Q: The target is a VOC domain-containing protein from Chloroflexota, possibly just one domain of it: MPGERSVPCISSCGLLPSIQISESTCQWISSLGSSCSGARNEANGGQGLPANANISMCEAKRPQNSPQNLTGRMTMEYAINHVHIRAADPKKSALWYEKIFNAKIVSEREVMPGTITIGMQVGGPTRLNISSQPPNSSPDRAIPELHRLGLEHFGFHVEDLEAEMARFETEGIRVILPLTVTPQGIKLAYIEGPDDVVIELVQAAP

The starting minibinder is: QDPYAGITVKDMYDSLEVLPEEYKEEYGELILAYEYFKKNGSGIDLDLMREKIYKEMSEILYNYYIQ

A: All structures and binding changes here come from computer predictions, not laboratory measurements.

Q: Might Ala33→Ile, in the binder's second helix, be expected to weaken binding?

A: No, binding should be similar, so the starting design stays. Alanine only grazes the target's Leu16, Ile19 and Ile29, whereas isoleucine rests against Ile21, Thr25 and Ile29. The binder's Tyr36 also reaches the target's Ile19, but the extra contact brings no clear benefit.

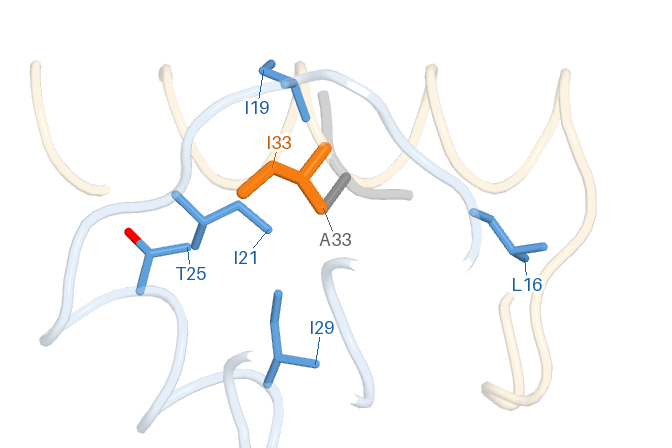
Ala33→Ile near the target's Leu16, Ile19, Ile21, Thr25 and Ile29, with the old side chain gray, the new one orange and target residues blue. Dashes in these pictures mark polar contacts in a single prediction; the text follows the consensus of the predictions, so the two can differ.

Q: With Met49→Glu in the third helix, is the candidate predicted to be a stronger or weaker binder?

A: Weaker, and it is dropped. Methionine lies against the target's Trp28, Ile29 and Leu32, a greasy patch that probably suits a charged group poorly. Glutamate finds no lasting partner, the binder shifts, and its Glu29 loses its hydrogen bonds to the target's Ser22.

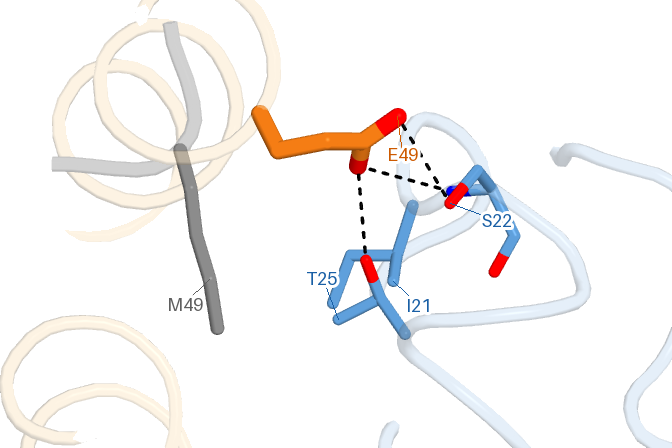
Met49→Glu, with the old binder laid onto the new pose and the target's Ile21, Ser22 and Thr25 drawn.

Q: Would Tyr54→Phe, also in the third helix, make predicted binding better or worse?

A: Better, making this the best design so far. Tyrosine hydrogen-bonds to the backbone of the target's Leu179; phenylalanine, lacking the hydroxyl, nestles against that leucine instead. The binder moves, and its Pro3 backbone gains a hydrogen bond to the target's Lys187. Nonpolar contact seems worth more here than the hydroxyl's bond.

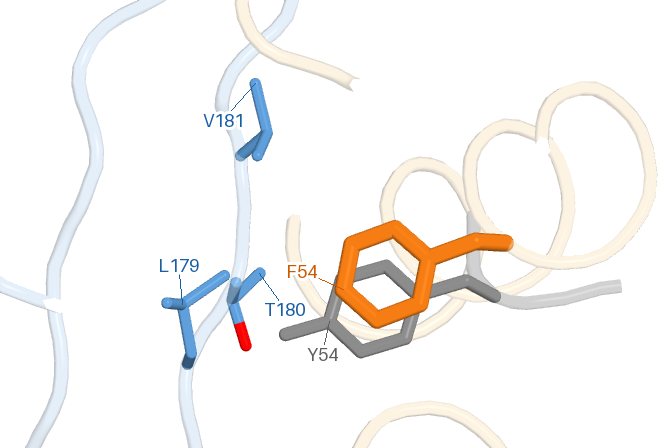
Tyr54→Phe beside the target's Leu179, Thr180 and Val181.

Q: Might adding Phe37→Ile in the second helix be expected to weaken binding?

A: No, it should bind better, and the replacement is kept. Phenylalanine touches the target's Leu16 and Ile29, isoleucine only Leu16. Elsewhere, the binder's Lys52 gains contact with the target's Leu32 and Phe54 with Val181, though Pro3 loses its new hydrogen bond. The smaller side chain may let other residues settle more closely.

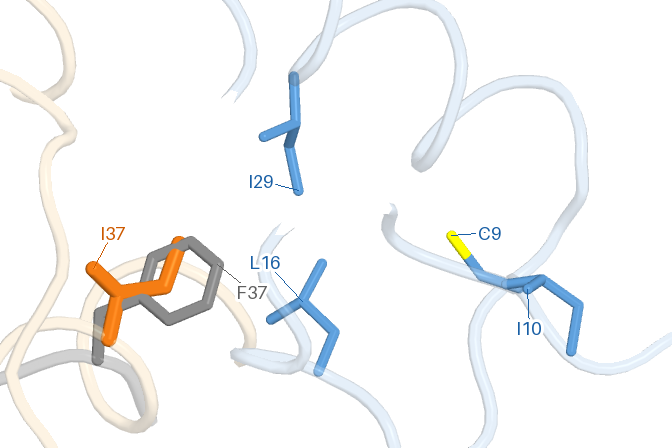
Phe37→Ile with the target's Cys9, Ile10, Leu16 and Ile29.

Q: Do Asp11→Leu and Val18→Ile, both in the first helix, give a stronger or weaker predicted binder?

A: Weaker, so neither is kept. Leucine leans on the target's Leu179, which aspartate only brushes, and isoleucine adds the target's Leu177 to valine's contact with Pro178. Yet the binder shifts, and its Gln1 leaves the target's Pro206. The added nonpolar contacts don't explain the decline, and neither replacement can be singled out.

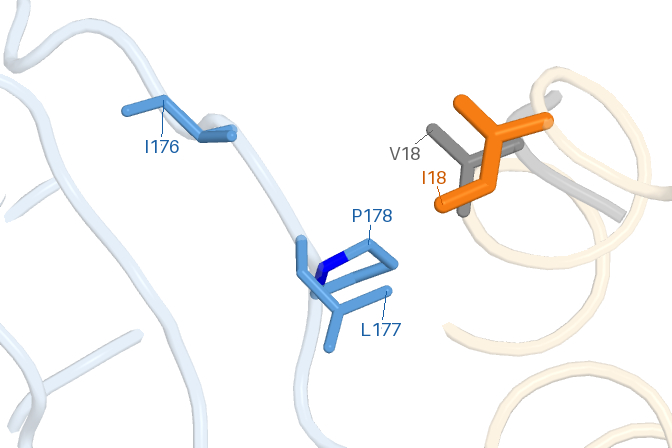
Val18→Ile beside the target's Ile176, Leu177 and Pro178.

Q: Would Asp14→Arg in the first helix, together with Phe54→Tyr, be expected to bind better or worse?

A: Far worse, and both are dropped. Arginine keeps aspartate's contact with the target's Pro178 and adds a salt bridge to Glu169. Tyrosine trades contact with the target's Leu179 and Val181 for its former hydrogen bond to Leu179's backbone. That fits the earlier preference for phenylalanine, though arginine may share the blame.

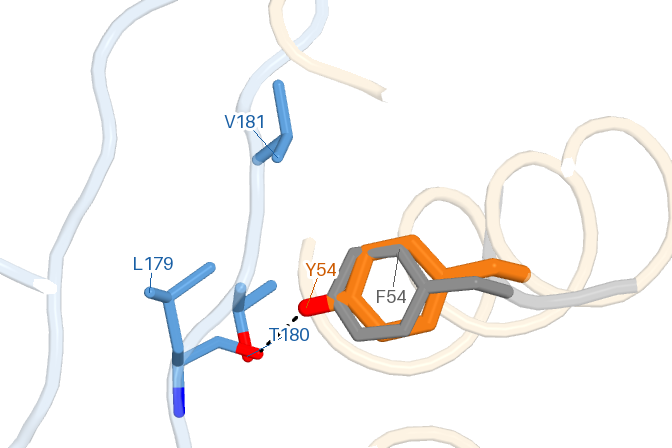
Phe54→Tyr beside the target's Leu179, Thr180 and Val181.

Q: Might Leu61→Val in the third helix be expected to bind more poorly?

A: No, binding should be similar, and Leu61 stays. Both side chains touch the target's Leu177, and valine also meets Thr180. The binder's Val18 gains contact with Leu177 while Lys52 loses the target's Leu32. Either aliphatic residue appears to serve.

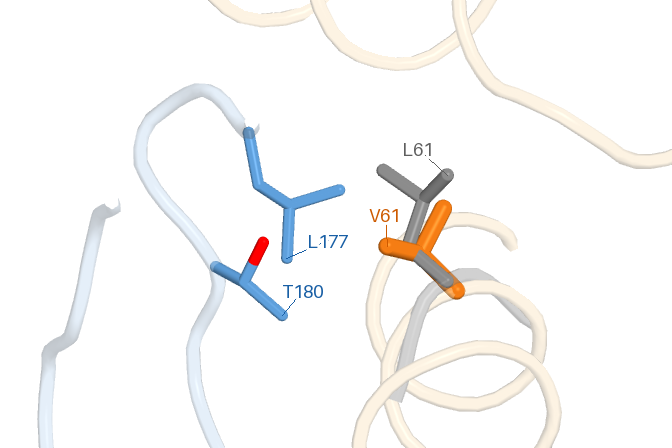
Leu61→Val beside the target's Leu177 and Thr180.

Q: With Gln1→Ser at the binder's tip and Tyr36→Asp in the second helix, is predicted binding stronger or weaker?

A: Stronger, and both enter the best design so far. Serine touches the target's Pro206, as glutamine does. Where tyrosine meets only the target's Ile19, aspartate fits along Pro17, Ser18 and Ile19, hydrogen-bonding to Ser18's side chain and backbone. The binder shifts, and its Phe54 leaves the target's Val181. A short carboxylate plausibly suits this loop's hydrogen-bond donors, but neither replacement is tested alone.

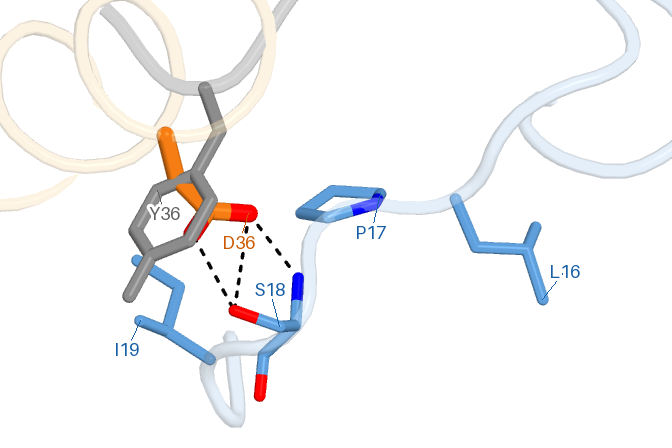
Tyr36→Asp along the target's Leu16, Pro17, Ser18 and Ile19.

Q: Would Lys10→Tyr in the first helix, with Ser58→Glu in the third, make predicted binding better or worse?

A: Far worse, so both are discarded. Lysine forms a salt bridge with the target's Glu169, while serine touches the target's Val181 and hydrogen-bonds to its backbone. The candidate cannot be placed reliably, so its contacts are unknown. Losing the charge pair, crowding serine's spot, or both could be responsible.

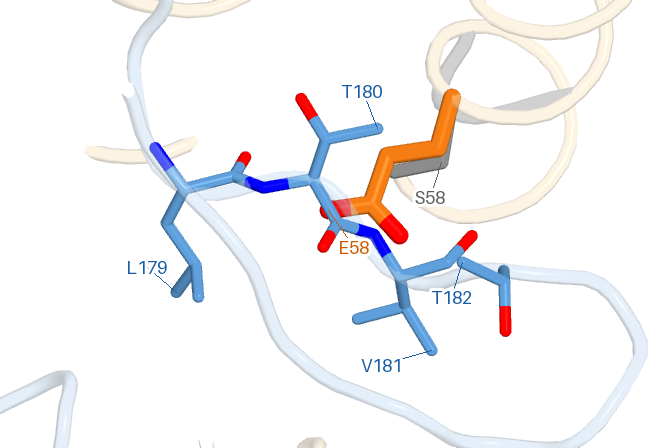
Ser58→Glu laid onto the earlier design's pose, near the target's Leu179, Thr180, Val181 and Thr182.

Q: Might Glu59→Asp and Ile66→Val, both in the third helix, be expected to weaken binding?

A: Yes, much poorer binding is expected, and neither stays. Glutamate touches the target's Gly46, whereas aspartate just skims Pro183. Isoleucine spans the target's Leu188 and Tyr190, but valine reaches only Leu188. The binder also docks differently. Each side chain is shorter by a carbon, so lost reach in either could matter.

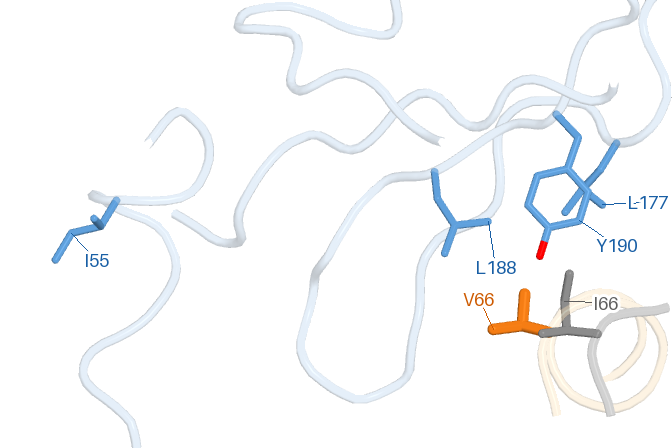
Ile66→Val with the target's Ile55, Leu177, Leu188 and Tyr190.

Q: Do Ser58→Asn and Ile60→His, in that same helix, give a stronger or weaker predicted binder?

A: Weaker, so the best design so far stands. Asparagine preserves the hydrogen bond to the target's Val181 backbone but leans on Thr180 instead of Val181. Neither residue at position 60 holds on to the target. The binder's Phe54 loses the target's Leu179, and Tyr65 loses its backbone hydrogen bond to His147. The larger asparagine may disturb the fit, though histidine could contribute.

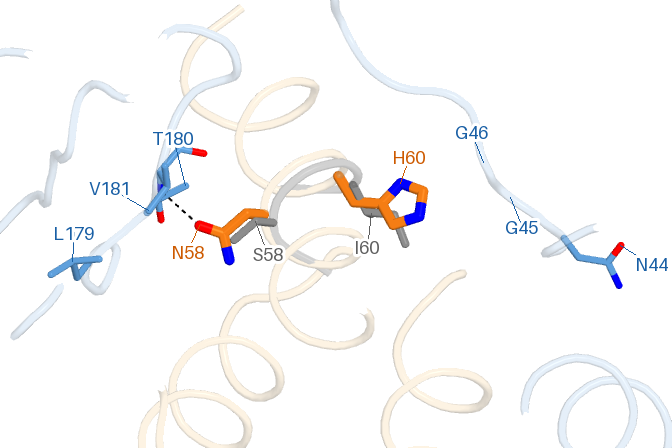
Ser58→Asn and Ile60→His with the target's Asn44, Gly45, Gly46, Leu179, Thr180 and Val181.

Q: Would Phe54→Met be expected to bind better or worse?

A: Far worse, so phenylalanine stays. Both touch the target's Leu179, so the contacts don't explain the drop. Perhaps a rigid, wholly nonpolar ring fills this space better than either flexible methionine or hydroxyl-bearing tyrosine.

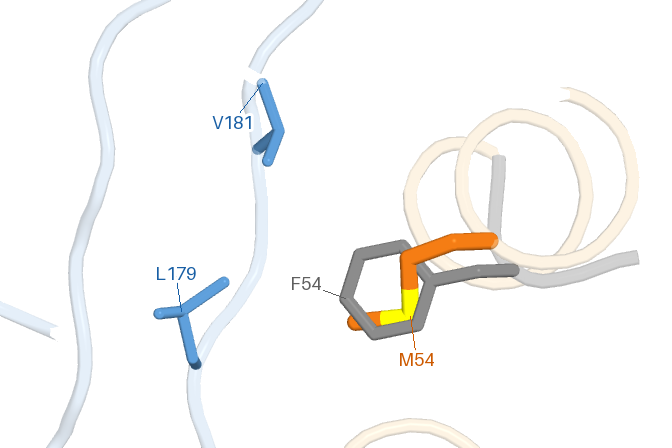
Phe54→Met beside the target's Leu179 and Val181.

Q: Might Leu48→Ala in the third helix be expected to bind more poorly?

A: Yes, far more poorly, and it is dropped. Leu48 touches the target's Leu32 in the starting design but has no persistent partner in the best design so far. Even so, alanine leaves the binder's placement uncertain. Leucine may support the binder's own fold, which interface contacts would not reveal.

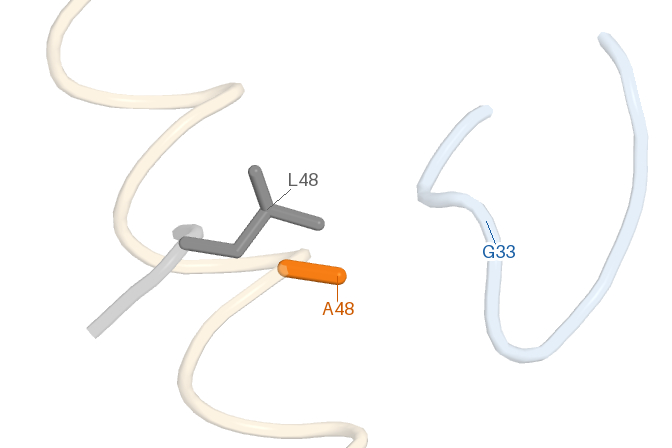
Leu48→Ala laid onto the earlier design's pose, with the target's Gly33.

Q: Is a candidate with Ser58→Val alone a stronger or weaker predicted binder?

A: Much weaker, so serine remains. Valine has no hydroxyl to bond with the target's Val181 backbone, and it touches Thr180 instead. Taken with the glutamate and asparagine candidates, this suggests the position needs both small size and a hydrogen-bonding group.

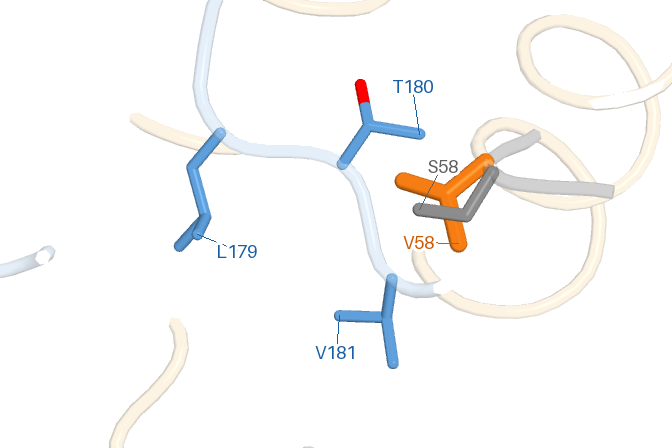
Ser58→Val beside the target's Leu179, Thr180 and Val181.

Q: Would Tyr4→Leu and Ala5→Ser, in the binder's opening loop, make predicted binding better or worse?

A: Worse, and neither is kept. Leucine touches the target's Val181, as tyrosine does, while serine loses alanine's glancing contact with the target's Glu162. The binder shifts, and its Phe54 regains Val181. These small differences leave the cause unclear.

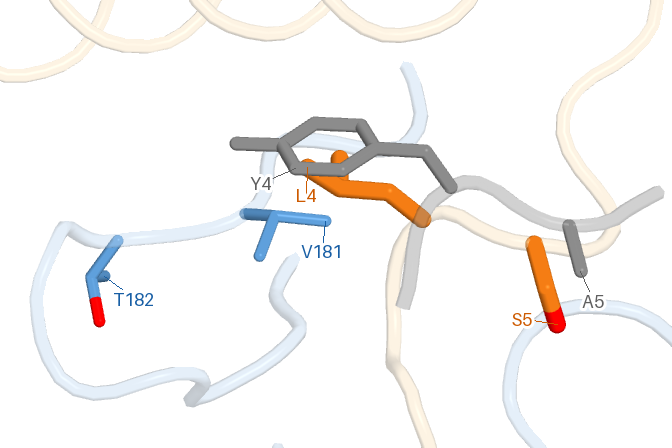
Tyr4→Leu and Ala5→Ser near the target's Val181 and Thr182.

Q: Which design comes out best overall?

A: The one carrying Gln1→Ser, Tyr36→Asp, Phe37→Ile and Tyr54→Phe, which has a confidently modelled interface and is predicted to bind far better than the start: SDPYAGITVKDMYDSLEVLPEEYKEEYGELILAYEDIKKNGSGIDLDLMREKIFKEMSEILYNYYIQ

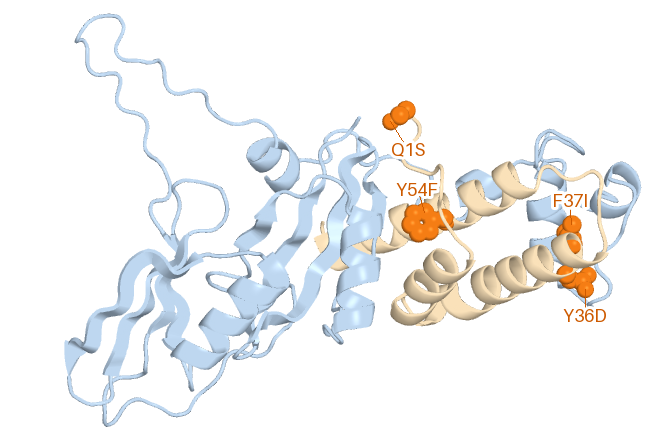
The whole final complex, with the target pale blue, the binder pale orange and side chains that differ from the start as orange spheres.

Q: What does this target want from a binder?

A: The predictions favor nonpolar cover for two regions. The binder's Leu30, Met49 and Ile53 cover the target's helical patch around Trp28, with Glu29 hydrogen-bonding to Ser22 and Thr25 nearby. Along the target's Leu177 to Tyr190, they favor phenylalanine at binder position 54, leucine or valine at 61, and probably isoleucine at 66, alongside the untested Tyr62 and Tyr65.

They also favor well-placed polar groups: serine at 58 against the target's Val181 backbone and, on evidence from paired replacements only, aspartate at 36 against Ser18 and lysine at 10 opposite Glu169. Isoleucine does better than phenylalanine at 37.

They disfavor glutamate at 49, tyrosine or methionine at 54, larger residues at 58, and trimming Leu48 to alanine. Extra contact alone, as at position 33, is no guarantee of stronger predicted binding.